Client: My target is mitochondrial 5-demethoxyubiquinone hydroxylase, and my design is an 83-residue minibinder.

Target: MLDRILRVDHAGEYGANRIYAGQMAVLGRTRIGPLIQEMWDQEKKHLAKFNEILAESRVRPTALLPLWNIAGFALGASTALLGKECAMACTVAVEESISEHYNSQIRALMEKDPERYTELLHVIKEFRDDEMEHHDTGLEHEAETVPGYWLIKNAIQLGCKVAIYASERV

Starting binder: SRHKAIVKRLLRQEDRAVHQAKASDFDKKLLIKNARQVQTLLRKLIAEAPKFKNDPLMYFFVLDQIELFKYEIRKIIRLIRRQ

The two are predicted to dock like this:
């Protein structure tokens, strides 16, 4: 159980990092660039924390990181090419999926042995709250105004569910 | 314990109620009805929190989940006001 949690969380932070990198490649020199950079810097801190935790716990990262490297960047860049609102729709969809997954992990850890996992619980809670803030930022920057928003959101979230499922197993 | 089982059920019911409320954005009357159900379940969850005062980690967890649902309710209220 712990190995799967750490592997998925690391993969999710890695993927989010790549999405922001793709968005910055397209929108970095625009007025929204500093906002995307701020969110990306926070995701860099999240990824660094899980890299540290994986090393200390001797948990292997998912074998799918090369896939998430390319897919995350392509998703971030392609949605940013369609405009800042579509980039923010991507952010909203992904951050909602990640924060919901983090909360499900918190509930699972609280059911099993919360005293053993107190430090991990605090890390996951903090990162969940950060992801919710990024989600709100995306909504504030008119993510919902994109034509076909619900289709785009559902497609990205389905991709997130598949990525989570695969990353915890591979 | 019995109190932990009640919280687990309330959290699951509250998750369902929030999803139903968000899915009813097409109909203001239904959205308001579902939002009231979310608030009712939140009040029940708040009533459970004092039962865990002697279990600090569980108490903190229940308070955290309460704050998450307060956040969700605020988002739903904003949806109602936009219509």
């Amino acid at each position: 159980m712990l190995d799967r949690i750490l592997r998925v969380d690391h993969a999710g932070e890695y993927g989010a990092n790549r999405i922001y990198a793709g968005q910055m490649a397209v929108l970095g020199r625009t007025r929204i660039g500093p906002l995307i950079q701020e969110m990306w810097d926070q995701e860099k801190k999240h990824l660094a924390k899980f890299n540290e935790i994986l090393a200390e716990s001797r948990v292997r990262p998912t074998a799918l990181l090369p896939l998430w490297n390319i897919a995350g960047f392509a998703l971030g860049a392609s949605t940013a090419l369609l405009g800042k609102e579509c980039a923010m729709a991507c952010t909203v969809a992904v951050e909602e999926s990640i924060s919901e997954h983090y909360n499900s992990q918190i509930r699972a850890l609280m059911e099993k042995d919360p005293e053993r996992y107190t430090e991990l619980l605090h890390v996951i809670k903090e990162f969940r709250d950060d992801e919710m803030e990024h989600h709100d930022t995306g909504l504030e920057h008119e993510a919902e105004t994109v034509p076909g928003y619900w289709l785009i959101k559902n497609a990205i979230q389905l991709g997130c569910k598949v990525a989570i499922y695969a990353s915890e197993r591979v | 314990s019995r109190h932990k089982a009640i919280v687990k059920r309330l959290l699951r019911q509250e998750d369902r109620a929030v999803h139903q409320a968000k899915a009813s954005d097409f109909d203001k009357k239904l959205l308001i009805k579902n939002a009231r159900q979310v608030q009712t379940l939140l009040r029940k969850l708040i009533a459970e929190a004092p039962k865990f005062k002697n279990d600090p980690l569980m108490y903190f967890f229940v308070l955290d989940q309460i704050e998450l649902f307060k956040y969700e309710i605020r988002k739903i209220i904003r949806l109602i006001r936009r219509q």

Where do they meet?

Consultant: On a helical surface of the target that mixes charged and hydrophobic side chains, contacted by the binder's first and third helices. Every structure and binding outcome here is computed, not measured. Residues we discuss up to number 83 are the binder's, and higher numbers are the target's.

Client: How would K75L change the interaction with the target?

Consultant: It likely wouldn't change predicted binding. In helix 3, Lys75 only grazes the target's His135, whereas leucine rests against it. The closer contact brings no clear benefit, so the starting design remains the current lead.

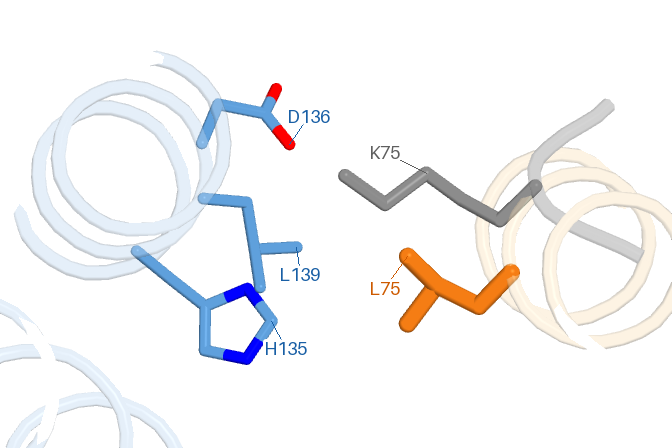
K75L near the target's His135, Asp136 and Leu139, with the old side chain gray, the new one orange and target residues blue. Throughout, dashed lines are the polar contacts of just the one model drawn; the discussion ignores those that don't recur across predictions.

Client: What does K8F do to the binder's affinity?

Consultant: It raises predicted affinity. Lys8, in helix 1, forms a salt bridge with the target's Glu111. Phenylalanine gives up that charge pair but lies across Arg107, Met110 and Glu111, while the binder's Lys4 gains hydrogen bonds to the target's backbone. The ring plausibly suits methionine and the carbon stems of its charged neighbours. This variant becomes the current lead.

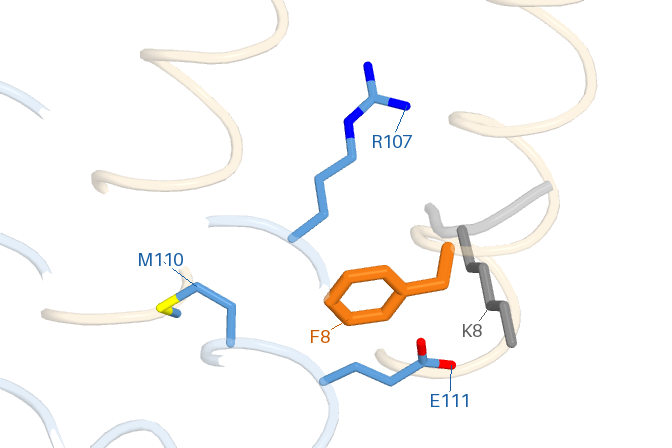
K8F beside the target's Arg107, Met110 and Glu111.

Client: Does L57N strengthen the binder's hold?

Consultant: No, modelled binding stays roughly where it is. Leu57, in helix 3, sits against the target's Pro114. The polar asparagine merely brushes Met110 and Glu115, and the binder's Met58 loses touch with Met110. This packing seems dispensable, though Leu57 stays.

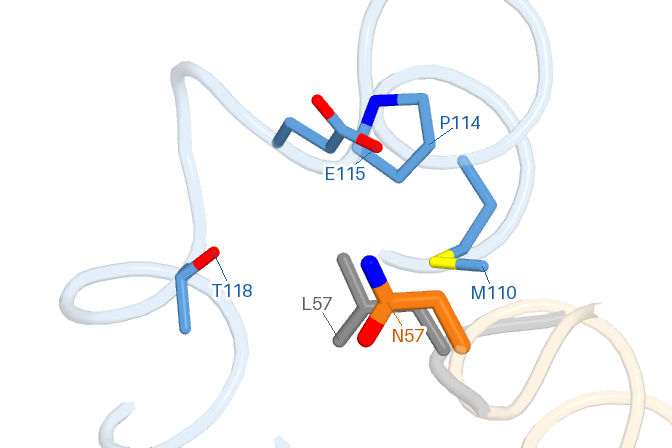
L57N with the target's Met110, Pro114, Glu115 and Thr118.

Client: Imagine the current lead with only K4Y added. How would its affinity compare?

Consultant: It is predicted to be comparable. Lys4, in helix 1, hydrogen-bonds to the backbone of the target's Met110 and Glu111. Tyrosine finds no lasting contact, and Phe8 slips off Arg107. Those hydrogen bonds may be worth little because water competes for them. Lys4 is retained.

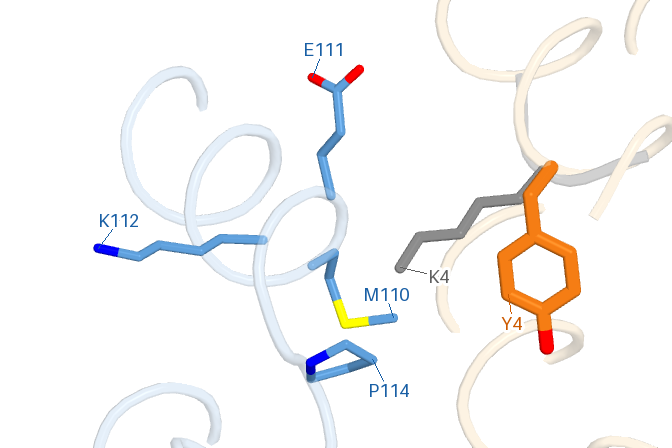
K4Y near the target's Met110, Glu111, Lys112 and Pro114.

Client: After D25P, does the binder attach better than before?

Consultant: Yes, it is expected to attach better. Asp25, in a loop, has no stable partner on the target. Proline settles against the target's Trp150, and so does neighbouring Phe26. Proline's nonpolar ring suits an aromatic face, and its restricted backbone may help position the loop. The current lead now carries K8F and D25P.

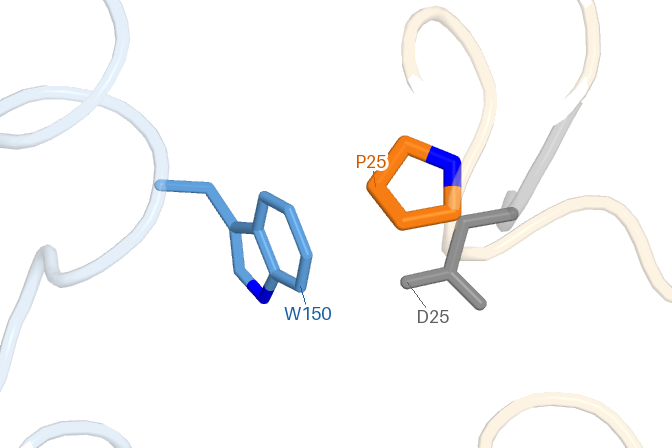
D25P beside the target's Trp150, with the old binder overlaid on the new pose.

Client: What's the effect of Q65E on binding?

Consultant: Neutral, by prediction. Gln65, in helix 3, hydrogen-bonds to the target's Asn103 and Arg107. Glutamate trades those bonds for a salt bridge with Arg107, while Leu11 and Leu57 lose some packing. Gains and losses may cancel, and Gln65 stays.

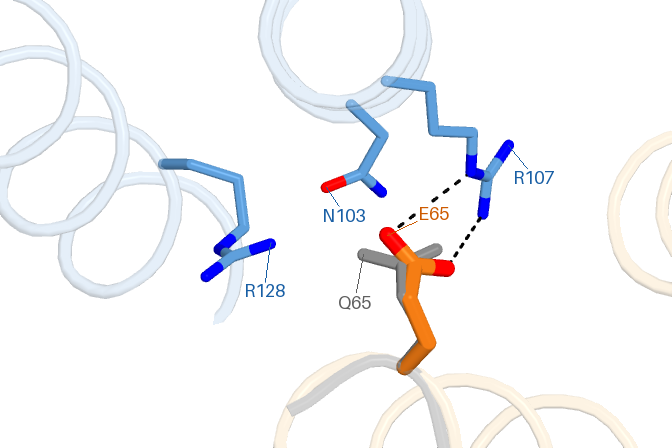
Q65E among the target's Asn103, Arg107 and Arg128.

Client: How would F61R change the interaction?

Consultant: It would greatly weaken predicted binding. Phe61, in helix 3, nestles against the target's Ile106, Arg107 and Met110, whereas arginine scarcely reaches Met110. The binder shifts, Phe60 moves onto that patch, and Lys4 loses its contacts. A positive charge probably fits poorly on hydrophobic surface beside another arginine. The mutation is dropped.

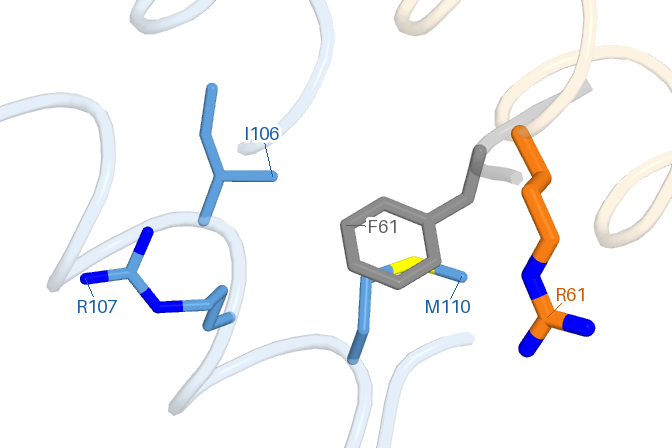
F61R with the target's Ile106, Arg107 and Met110.

Client: What does F8K do to affinity?

Consultant: It lowers computed affinity. Restoring lysine recovers the salt bridge to the target's Glu111 but sacrifices the ring's contact with Arg107 and Met110, along with Lys4's contacts. With Pro25 present too, broad packing appears to outweigh the charge pair, so Phe8 stays.

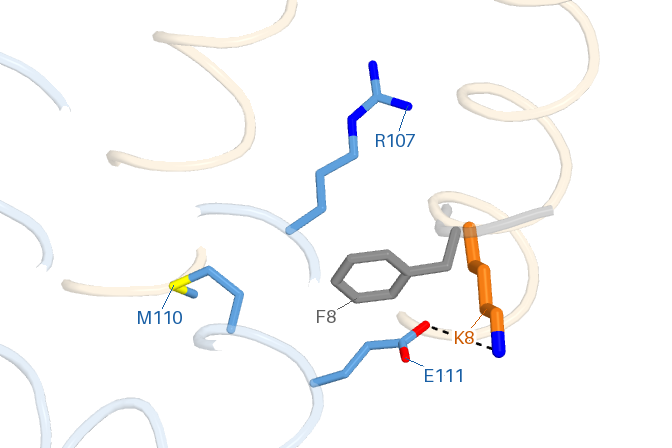
F8K beside the target's Arg107, Met110 and Glu111.

Client: Does L11Q strengthen the hold on the target?

Consultant: No, predicted binding gets weaker. Leu11, in helix 1, leans on the target's Arg107. Glutamine keeps that contact and adds a hydrogen bond, which may not repay the cost of stripping water from its amide. Lys4's contacts also vanish, although K4Y loses them harmlessly. The current lead keeps leucine.

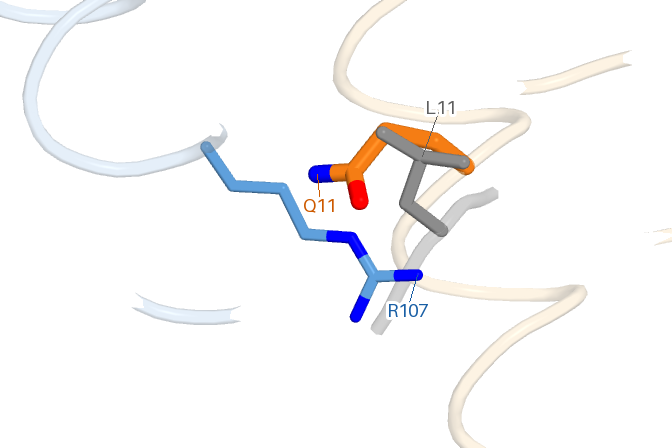
L11Q next to the target's Arg107.

Client: Suppose a variant differs from the current lead only by L11W. How does it compare?

Consultant: Its expected affinity is roughly unchanged. Tryptophan preserves leucine's contact with the target's Arg107 and extends to Met110, while Lys4 again lets go. There seems to be room for a larger hydrophobic group but no net reward, so it isn't carried forward.

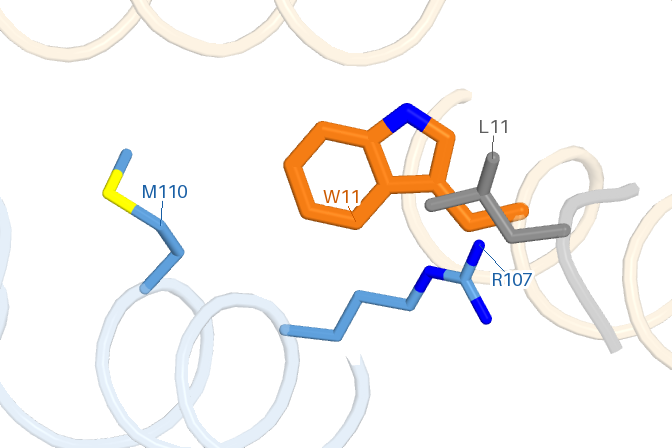
L11W with the target's Arg107 and Met110.

Client: Can you say whether the binder attaches better after F61V?

Consultant: It attaches less well in the predictions. Valine touches the target's Met110 but loses Ile106 and Arg107, and extra packing by Leu57 doesn't make up the difference. Hydrophobicity alone seems insufficient without the ring's reach. Phe61 remains.

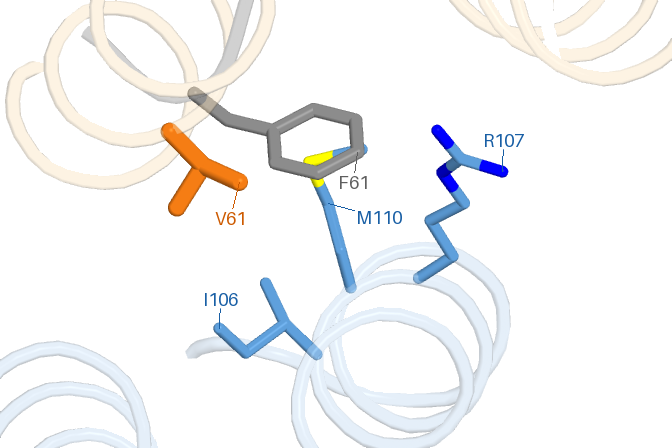
F61V near the target's Ile106, Arg107 and Met110.

Client: What's the effect of Y71R?

Consultant: Neutral, as modelled. Tyr71, in helix 3, lies against the target's Met132 and hydrogen-bonds to His135 and Asp136. Arginine keeps the Met132 and His135 interactions and forms a salt bridge with Asp136, apparently doing the same job with its long stem and polar tip. Asp64 loses its salt bridge to Lys125. Tyr71 stays.

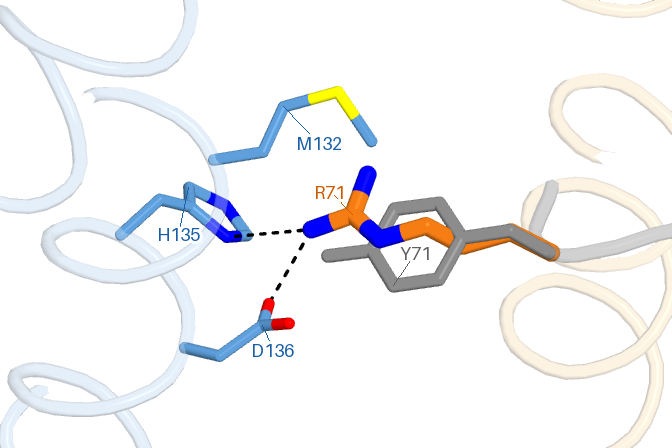
Y71R beside the target's Met132, His135 and Asp136.

Client: How would L11M alter the interaction?

Consultant: It likely wouldn't alter computed binding. Methionine rests on the target's Arg107 as leucine does, and elsewhere the bridge between Asp64 and Lys125 drops out. With tryptophan also tolerated and glutamine penalized, position 11 seems to need nonpolar character more than a particular shape. The current lead is unchanged.

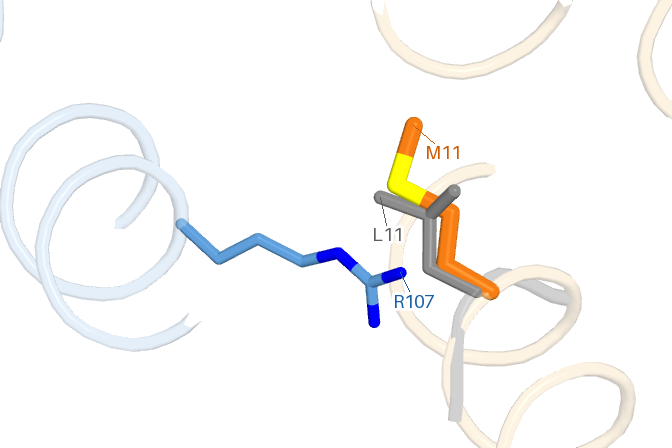
L11M next to the target's Arg107.

Client: What does D64E do to affinity?

Consultant: It lowers predicted affinity. Asp64, in helix 3, forms salt bridges with the target's Lys125 and Arg128. Glutamate keeps only the latter and remains near the negative Asp129, while Leu57, Gln65 and Leu68 lose packing. Other variants lose the Lys125 bridge without penalty, so the longer side chain may hurt by unsettling its surroundings. Asp64 is kept.

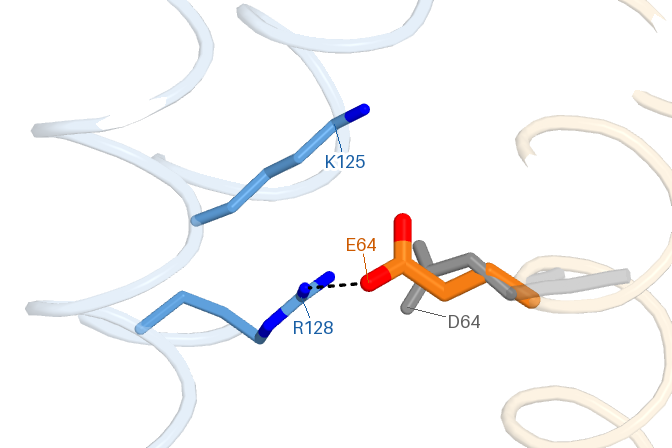
D64E with the target's Lys125 and Arg128.

Client: Does L79Q strengthen the binder's grip?

Consultant: Yes, it strengthens modelled binding. Leu79, in helix 3, touches the target's Trp150, whereas glutamine makes no persistent contact. The binder's Arg82 gains packing against Glu144, but its Glu72 comes near the similarly charged Glu100. These contacts don't readily explain the gain. L79Q joins the current lead.

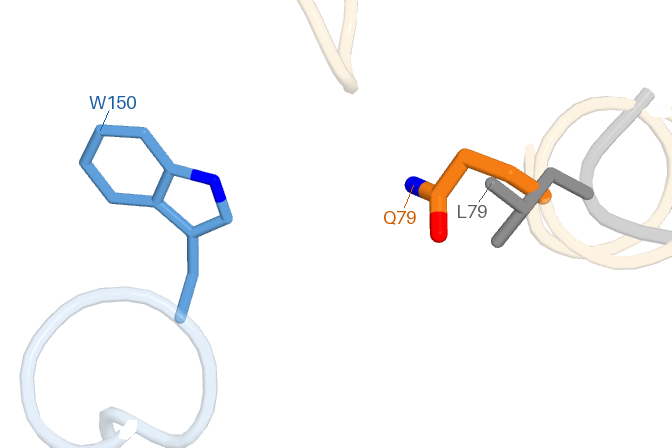
L79Q near the target's Trp150.

Client: Imagine that lead with only F61Y changed. How would its affinity compare?

Consultant: It is predicted to be lower. Tyrosine keeps the target's Ile106 and Met110, loses Arg107, and reaches Leu121, His122 and Lys125, hydrogen-bonding to His122 and nearby backbone. Meanwhile, Leu11 and Glu14 lose polar bonds to Arg107. Accommodating the hydroxyl may draw the ring from its preferred seat, so Phe61 stays.

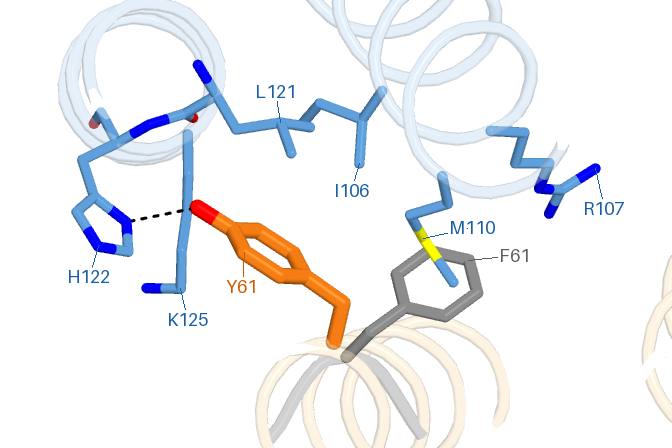
F61Y among the target's Ile106, Arg107, Met110, Leu121, His122 and Lys125.

Client: Which design is best overall?

Consultant: The one combining K8F, D25P and L79Q. It ranks far above the start in predicted binding, and its interface is modelled with confidence.

Final binder: SRHKAIVFRLLRQEDRAVHQAKASPFDKKLLIKNARQVQTLLRKLIAEAPKFKNDPLMYFFVLDQIELFKYEIRKIIRQIRRQ

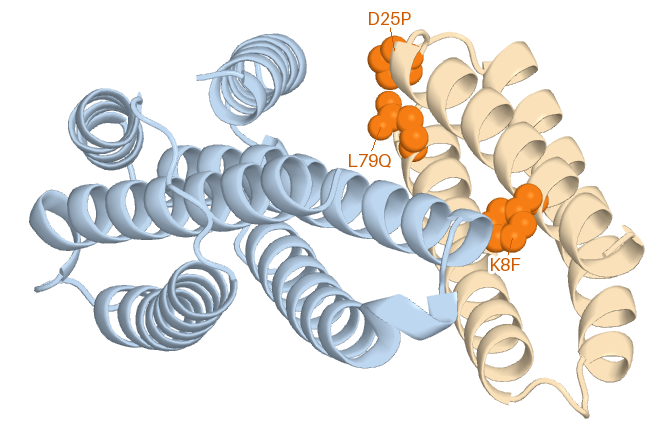
The final complex, with the target pale blue, the binder pale orange and side chains that differ from the start as orange spheres.

Client: What does this target want from a binder?

Consultant: The predictions favor nonpolar packing around the target's Ile106, Arg107 and Met110, supplied by phenylalanines at binder positions 8 and 61 and a hydrophobic residue at 11. They also favor proline at 25 against Trp150, the short aspartate at 64 near Lys125 and Arg128, and, for unclear reasons, glutamine over leucine at 79. Positions 4, 57, 65, 71 and 75 each tolerate the replacement tried.

They argue against arginine above all at 61, and also valine or tyrosine there, lysine at 8, glutamine at 11 and glutamate at 64. Around the target's hydrophobic patch, avoid trading a well-seated nonpolar side chain for an extra hydrogen bond or salt bridge.